# Editing a nanobody against a Spo0E family phosphatase

The target was the Spo0E family sporulation regulatory protein-aspartic acid phosphatase from Senegalia massiliensis.

Target sequence: MFLNYKMKSLLIVEGVKMKINEKINIFRDELNYLISINANYYEIYKLSIYIDSLILEYYREIKKNKSS

Starting nanobody, numbered sequentially along the chain: QVQLVESGGGPVEAGGSLRLSCAASGRTSDIALFAWFRQAPGKEREFLSVLFWPSGRPSIADSVKGRFTMSRDPAKITVYLQMNGLKPEDTAVYYCAALDWDNIGDIDWENAKYDWGQGTQVTVSS

The two are predicted to dock like this:
């Protein structure tokens, strides 16, 4: 299901939602920390999958901005 | 189930400071992160900060960066929101939220399945 237009609509209401690229950076920093301490594989796996989904959503947002 | 209890809200004059606390109890071993949100009357809920439990590193929303900080006491499973330089526009109900590892997934964290506290009122007078 495409929620990309809802994401663009919410960008008009700036300051109430975190941008996708900011989320990617924040979650990636935590993933790197978990890897550095040899944390539980389940935790590393969950962050890895979530970060992948954020990256895909970010690319969808970029493509939608270029539609014509 | 995780139960969250916020405290530390109340009236404060503009320019003042408050420290909010959020104590977690119940099944706390699976908490991945805590977050602070606020909601002013007639407005959408606004994200303020997040803290990942393993690292204890916070991230603060741009709108309050420099004035608000987030921290924790790992022994008490408690997170704090330190609010400085308070302004009347900071008046809101402040909510603590916790997200367990099972609920990290494909949804936006703003729409994630958080456990929520009941909220604490902060009222900033001029």
């Amino acid at each position: 299901m495409f929620l990309n237009y809802k994401m663009k609509s919410l960008l008009i209401v700036e300051g109430v939602k975190m941008k996708i690229n900011e989320k990617i950076n924040i979650f990636r920093d935590e993933l790197n920390y978990l890897i550095s301490i040899n944390a539980n594989y389940y935790e590393i796996y969950k962050l890895s999958i979530y970060i992948d989904s954020l990256i895909l959503e970010y690319y969808r947002e970029i493509k939608k901005n270029k539609s014509s | 189930q995780v139960q969250l209890v916020e405290s530390g809200g109340g009236p404060v004059e503009a320019g003042g400071s408050l420290r909010l606390s959020c104590a977690a109890s119940g099944r706390t071993s699976d908490i991945a992160l805590f977050a602070w949100f606020r909601q002013a009357p007639g407005k959408e809920r606004e994200f303020l900060s997040v803290l990942f439990w393993p690292s204890g590193r916070p991230s603060i929303a741009d709108s309050v960066k420099g004035r608000f900080t987030m921290s924790r006491d790992p022994a008490k499973i408690t997170v704090y929101l330190q609010m400085n330089g308070l302004k009347p526009e900071d008046t809101a109900v402040y909510y603590c939220a916790a997200l367990d590892w099972d609920n990290i997934g494909d949804i936006d964290w703003e729409n994630a399945k958080y456990d929520w506290g009941q909220g604490t009122q902060v009222t900033v007078s001029s």

Every structure and every shift in binding described here came from computation, with nothing measured in the lab.

Round 1. The nanobody's edits were Phe52 to Met and Pro54 to Leu in CDR2, and Glu110 to Arg in CDR3. Phe52 had rested on target Ile26, Phe27 and Glu30, and Pro54 on target Tyr33 and Leu34, while Glu110 had formed a salt bridge with target Lys23. The variant scored far below its parent, the starting design, and was dropped. No reliable pose emerged, though arginine may have been repelled by the lysine.

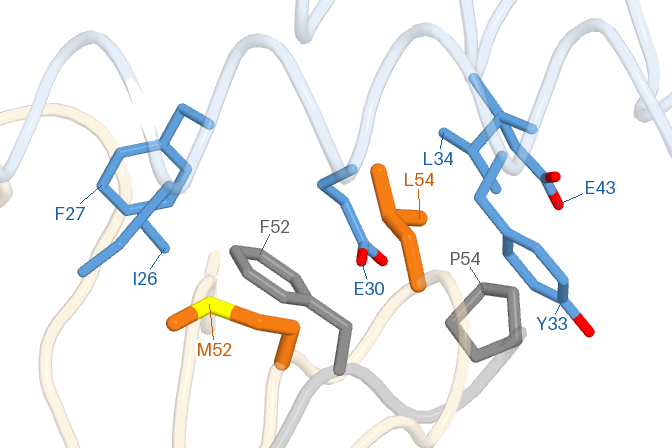
Phe52 to Met and Pro54 to Leu, with old side chains in gray, new ones in orange, and target residues including Phe27, Glu30 and Tyr33 in blue. Throughout, dashed lines are the polar contacts of just the one model drawn; the text follows the consensus of the predictions, so the two can differ.

Round 2. Ser59 to Leu and Trp109 to Met changed a serine lying against target Ile26 and a tryptophan spanning target Met18, Lys23 and Phe27. The pair was expected to reduce affinity. Leucine added target Met18, but methionine kept only Phe27, so the gain may not have covered the loss.

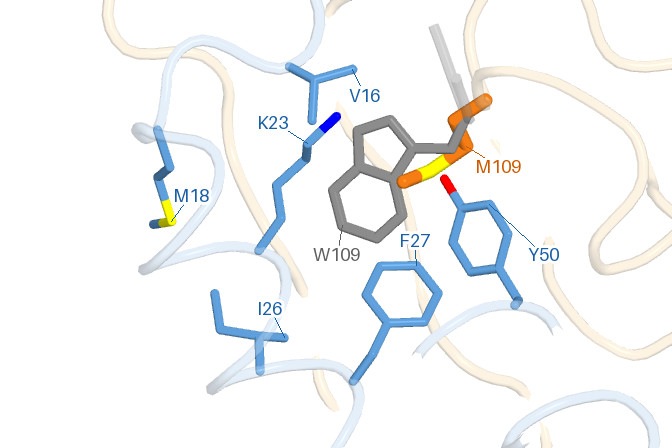
Trp109 to Met beside target Met18, Lys23 and Phe27.

Round 3. Leu33 to Ser altered a CDR1 residue that grazed target Phe27, while Phe52 to Tyr and Pro54 to Tyr changed the packing along the target helix from Ile26 to Leu34. This design ranked far lower and could not be placed with confidence. The tyrosines may have crowded the helix.

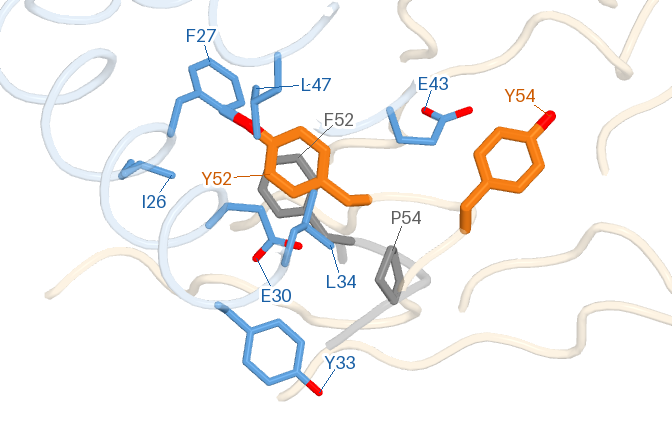
Phe52 to Tyr and Pro54 to Tyr near target Phe27, Glu30, Tyr33 and Leu34.

Round 4. The edits were Arg57 to Ile, Ser59 to Ile and Ile104 to Phe. On the target, the arginine had brushed Asp29 and Tyr33, the serine had met Ile26, and the isoleucine had lain against Lys46 and Tyr50. The variant came out behind in the prediction. Phe104 added target Leu47, but the nanobody shifted and its Phe52 lost target Ile26, suggesting that added bulk disturbed the fit elsewhere.

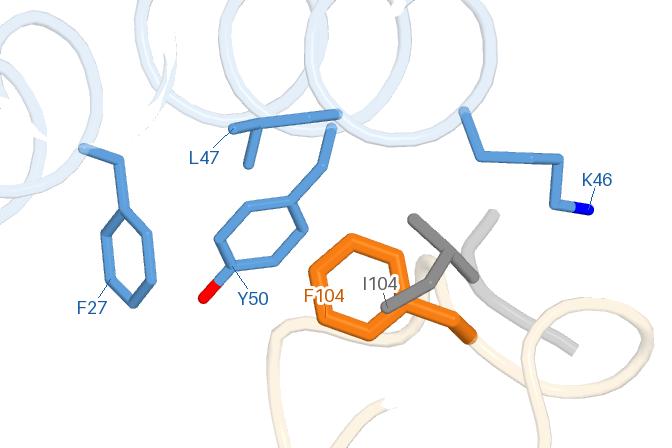
Ile104 to Phe among target Lys46, Leu47 and Tyr50.

Round 5. Ser55 to Gly was paired with Gly105 to Leu. The serine had hydrogen-bonded to target Glu30 and leaned on target Tyr33; the glycine had skimmed target Tyr50. The edits were predicted to diminish binding sharply. There was no trustworthy pose, but losing the hydroxyl that paired with the glutamate was a plausible cost.

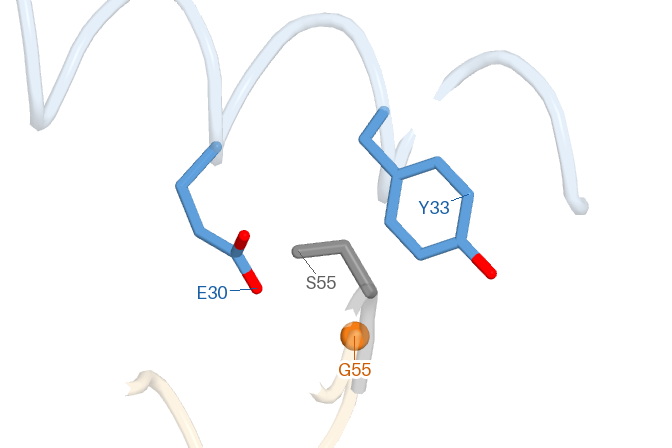
Ser55 to Gly beside target Glu30 and Tyr33.

Round 6. Next came Ala32 to Leu, Pro54 to Lys and Arg57 to Ser. The alanine had made no steady contact, the proline had sat on target Tyr33 and Leu34, and the arginine had touched the target only lightly. The combination was expected to enhance affinity and became the parent. Lys54 formed a salt bridge with target Glu43 and lay along target Leu34 and Ile37. Leu32 grazed target Phe27 and Leu47, while Ser57 had no steady partner. Lysine's greasy stem and charged tip probably suited this mixed patch, though no edit was tested alone.

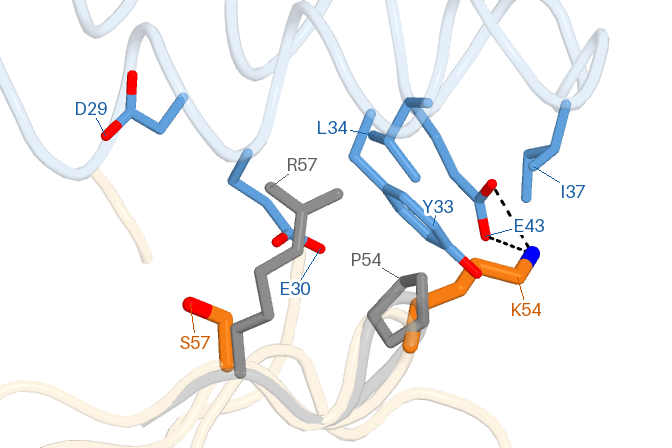
Pro54 to Lys and Arg57 to Ser with target Tyr33, Leu34, Ile37 and Glu43.

Round 7. Phe52 to Asn, Trp109 to Tyr and Glu110 to Trp came together. Both old aromatic residues had contacted target Ile26 and Phe27, and the glutamate had hydrogen-bonded to the backbone of target Met18. The result ranked far lower than the new parent, with no dependable pose. A small, polar asparagine was probably a poor cover for that hydrophobic surface.

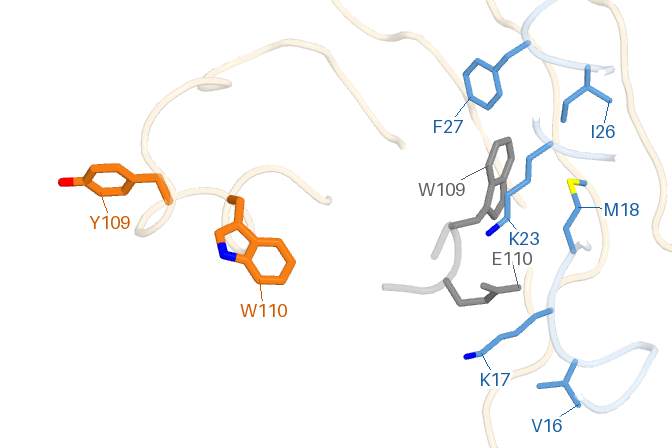
Trp109 to Tyr and Glu110 to Trp, laid onto the parent's pose, near target Lys17, Met18, Lys23 and Phe27.

Round 8. Leu32 to Phe and Gly105 to Phe enlarged residues with only glancing contacts, the first with target Phe27 and Leu47, the second with target Tyr50. The design scored below the parent. Both rings found packing, Phe105 against target Lys46, Ile49 and Tyr50. However, the pose moved, and the nanobody lost a hydrogen bond to target Tyr50 and a salt bridge to target Lys17, which may have outweighed the gains.

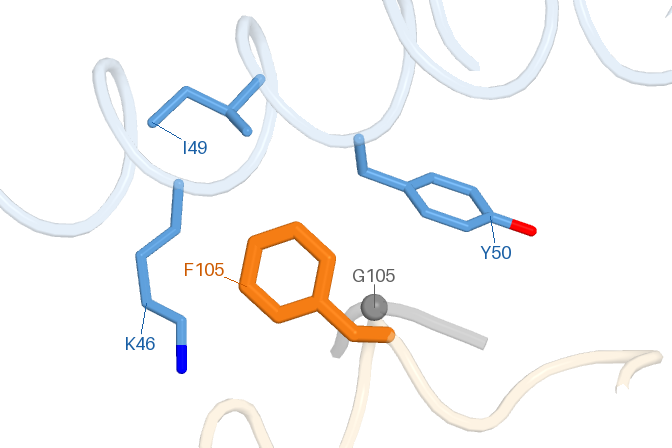
Gly105 to Phe beside target Lys46, Ile49 and Tyr50.

Round 9. Ser59 to Gly and Glu110 to Asp shortened a serine that brushed target Ile26 and a glutamate that reached target Lys17 and Met18. These edits were predicted to diminish binding. Glycine made no steady contact, and aspartate only grazed the lysine. It kept the charge but was apparently too short to hydrogen-bond to the Met18 backbone.

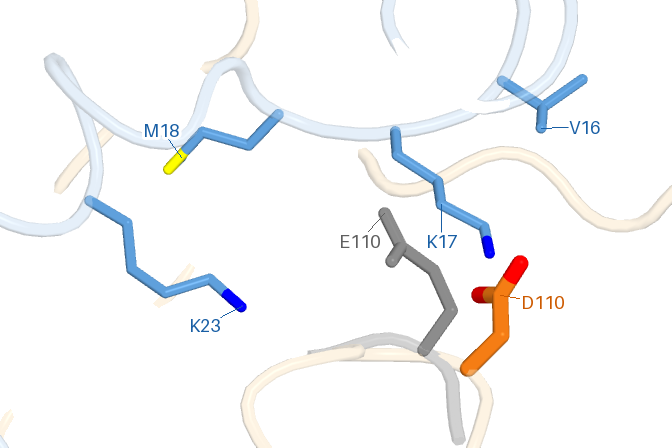
Glu110 to Asp near target Lys17 and Met18.

Round 10. The edits were Trp101 to Phe and Trp109 to Asp. The first tryptophan had contacted target Leu34, Glu43, Lys46 and Leu47, and the second target Lys23, Ile26 and Phe27. The variant came out ahead in the prediction and became the parent. Phe101 kept its predecessor's partners except Lys46, while Asp109 merely brushed target Lys17. The nanobody's Leu32 and Ile104 now packed against target Leu47. Smaller side chains may have let the loops settle differently, but neither edit could be credited alone.

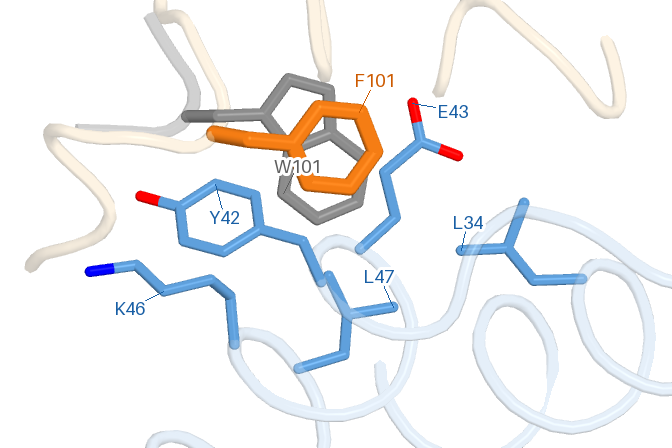
Trp101 to Phe among target Leu34, Glu43, Lys46 and Leu47.

Round 11. Val50 to Thr changed a residue just touching target Ile26, and Gly105 to Leu changed one with a backbone hydrogen bond to target Tyr50. The pair ranked lower. Threonine made no steady contact, and leucine traded the hydrogen bond for packing against target Ile49 and Tyr50. Glycine may have allowed a loop shape that larger residues resisted.

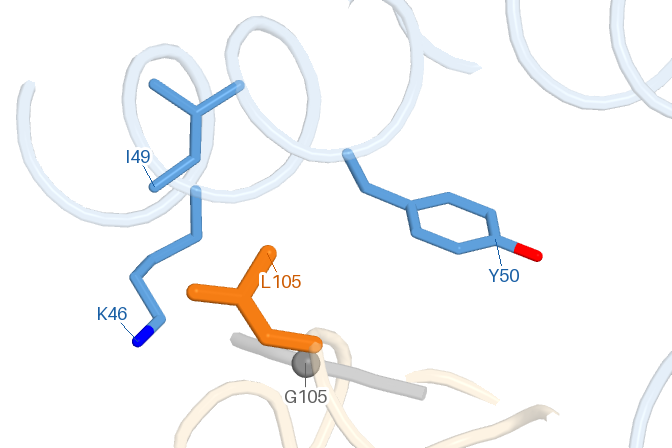
Gly105 to Leu near target Ile49 and Tyr50.

Round 12. This round combined Leu32 to Met, Ile104 to Val and Gly105 to Leu. Leu32 had met target Leu47, Ile104 had nestled among target Phe27, Lys46, Leu47 and Tyr50, and Gly105 had bonded to that tyrosine. The set was expected to reduce affinity. In a shifted pose, valine lost Phe27 and Leu47, methionine scarcely reached Leu47, and the new leucine lay on Tyr50. Thinner packing around target Leu47 was a likely contributor.

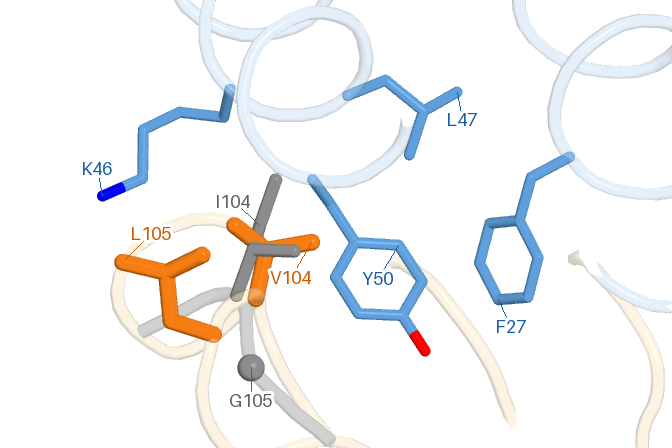
Ile104 to Val and Gly105 to Leu with target Phe27, Lys46, Leu47 and Tyr50.

Round 13. The edits were Phe52 to Met, Phe101 to Trp and Ala112 to Gly. Phe52 had covered target Ile26, Phe27 and Glu30, and Phe101 target Leu34, Glu43 and Leu47; the alanine had no steady partner. The variant scored below the parent. The replacements kept the same partners, so direct contacts did not explain the drop, although nearby Leu32 on the nanobody lost its packing against target Leu47.

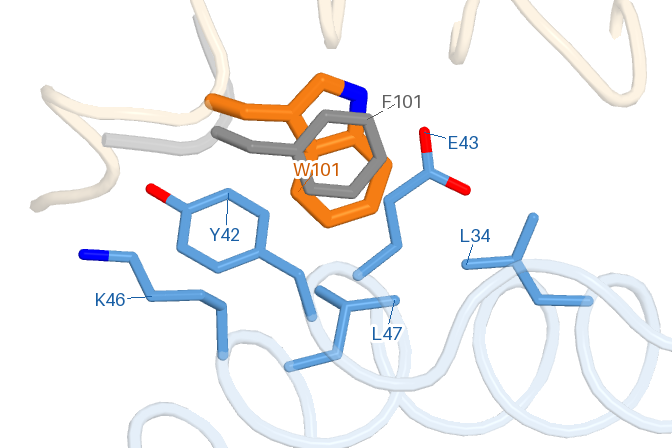
Phe101 to Trp beside target Leu34, Glu43 and Leu47.

Round 14. Phe52 to Tyr and Phe101 to Tyr added hydroxyls to those same packed rings, while Ser55 to Trp replaced the hydrogen-bond partner of target Glu30. The design came out far behind in the prediction and had no convincing pose. These sites may have lacked room for the extra atoms.

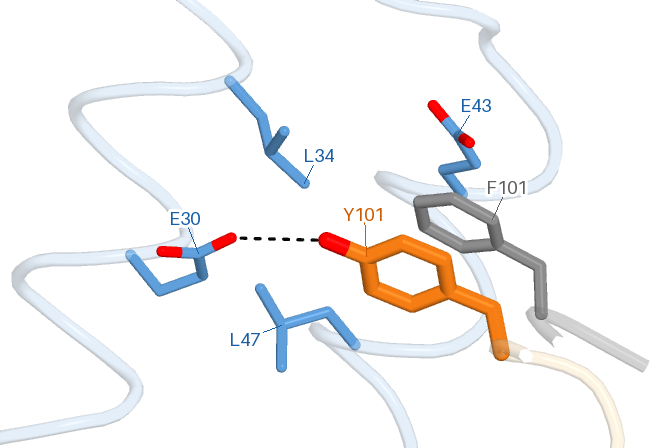
Phe101 to Tyr near target Glu30, Leu34, Glu43 and Leu47.

Round 15. Phe101 to Leu replaced the ring on target Leu34, Glu43 and Leu47, and Ile107 to Val trimmed a residue on target Phe27. The result ranked lower. Valine held its contact, but leucine now met target Tyr42, Glu43 and Lys46. It had left the target's leucines, which a ring seemed better able to span.

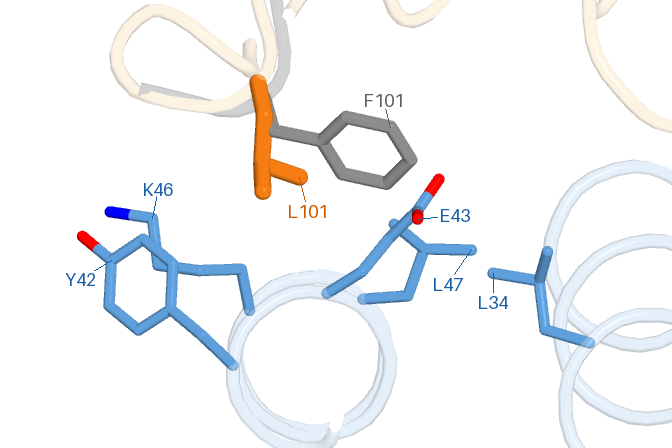
Phe101 to Leu among target Leu34, Tyr42, Lys46 and Leu47.

Round 16. Leu32 to Ser, Leu33 to Asn and Asp106 to Glu changed residues that had, respectively, packed against target Leu47, grazed target Phe27 and formed a salt bridge with target Lys23. Together they were predicted to diminish binding. Neither polar CDR1 residue made steady contact, and Glu106 kept the bridge but approached target Glu57. Lost packing and charge repulsion could both have contributed.

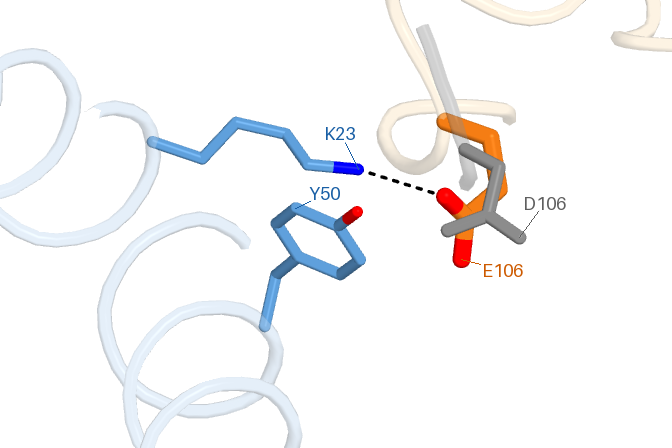
Asp106 to Glu with target Lys23 and Tyr50.

Round 17. Val50 to Gln and Ser55 to Ala altered the light contact with target Ile26 and the hydrogen-bond donor to target Glu30. The variant scored far below the parent. Glutamine only skimmed target Ile26 and Phe27, and alanine stayed on target Tyr33 without bonding to Glu30. The pose shifted and CDR3 lost packing, suggesting that the serine hydroxyl had helped position the nanobody.

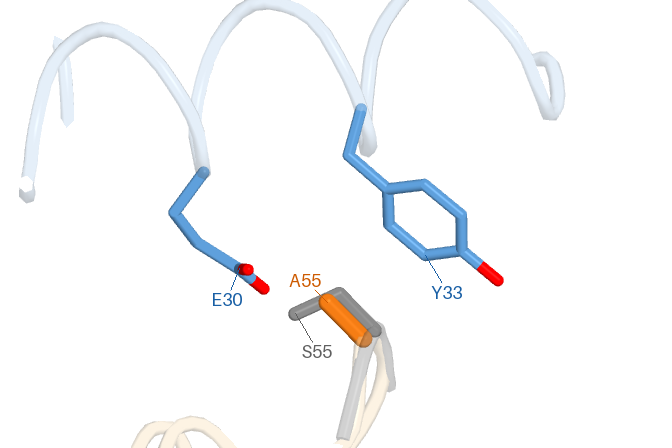
Ser55 to Ala beside target Glu30 and Tyr33.

Round 18. Phe52 to Val and Phe101 to Asp replaced the ring on target Ile26 and Phe27 and the ring on target Leu34 and Leu47. They were expected to reduce affinity greatly. No reliable pose was found, but valine probably covered too little surface, and aspartate would have brought negative charge near target Glu43.

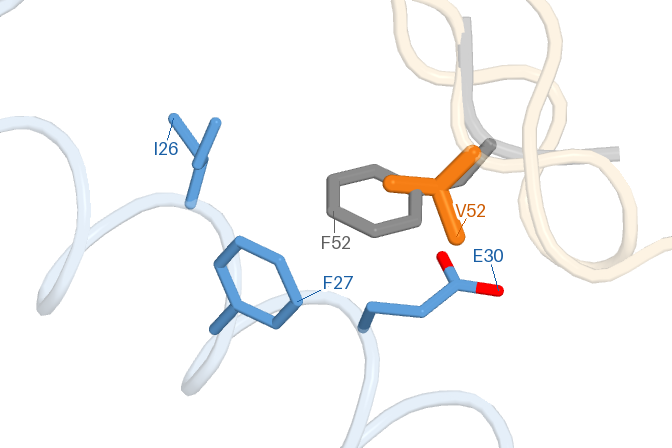
Phe52 to Val, laid onto the parent's pose, near target Ile26, Phe27 and Glu30.

Round 19. Lys54 to His and Ser55 to Phe changed the partners of target Glu43 and Glu30. The design ranked far lower, and its placement was uncertain. Histidine is mostly neutral and phenylalanine has no hydroxyl, so both polar links were probably lost.

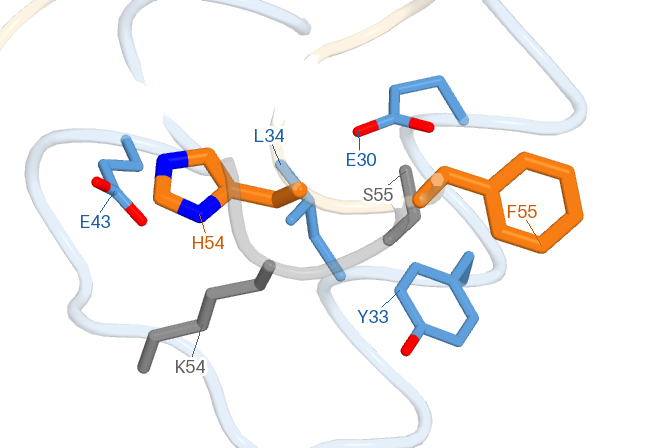
Lys54 to His and Ser55 to Phe with target Glu30, Tyr33, Leu34 and Glu43.

The best design came from round 10 and ranked far higher than the start in the prediction. It carried Ala32 to Leu, Pro54 to Lys, Arg57 to Ser, Trp101 to Phe and Trp109 to Asp.

Final sequence: QVQLVESGGGPVEAGGSLRLSCAASGRTSDILLFAWFRQAPGKEREFLSVLFWKSGSPSIADSVKGRFTMSRDPAKITVYLQMNGLKPEDTAVYYCAALDFDNIGDIDDENAKYDWGQGTQVTVSS

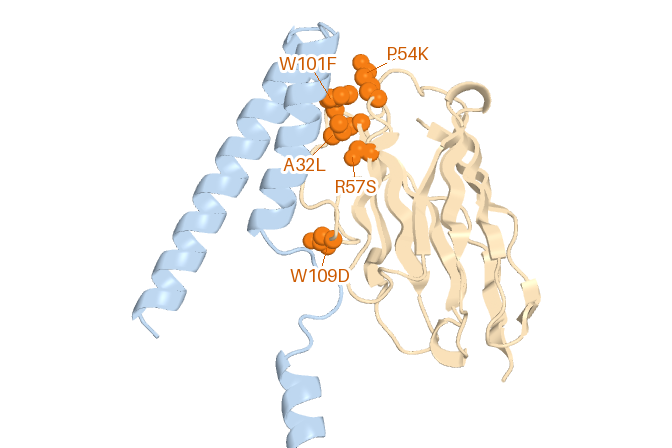
The final complex, with the target in pale blue, the nanobody in pale orange and side chains that differ from the start as orange spheres.

The predictions favored a binder that covered the target's hydrophobic helical surface with closely fitted side chains: Phe52 on target Ile26 and Phe27, Phe101 on target Leu34 and Leu47, and Leu32 and Ile104 also on Leu47. Beside that packing, they favored polar partners for the target's glutamates, with a small hydroxyl at binder position 55 for Glu30 and a long, positive side chain at 54 for Glu43. In the final model, the binder's Gly105 made a backbone hydrogen bond to target Tyr50, and its acidic Asp106 and Asp108 paired with target Lys23.

Edits always came in groups, so lessons about single positions remain inferences. Still, every variant that replaced the binder's Phe52, Ser55 or Gly105 ranked lower. The predictions also leaned against resizing its Ile104, removing the ring at 101 or making its CDR1 leucines polar. Extra bulk that added contacts while shifting the pose brought no predicted gain.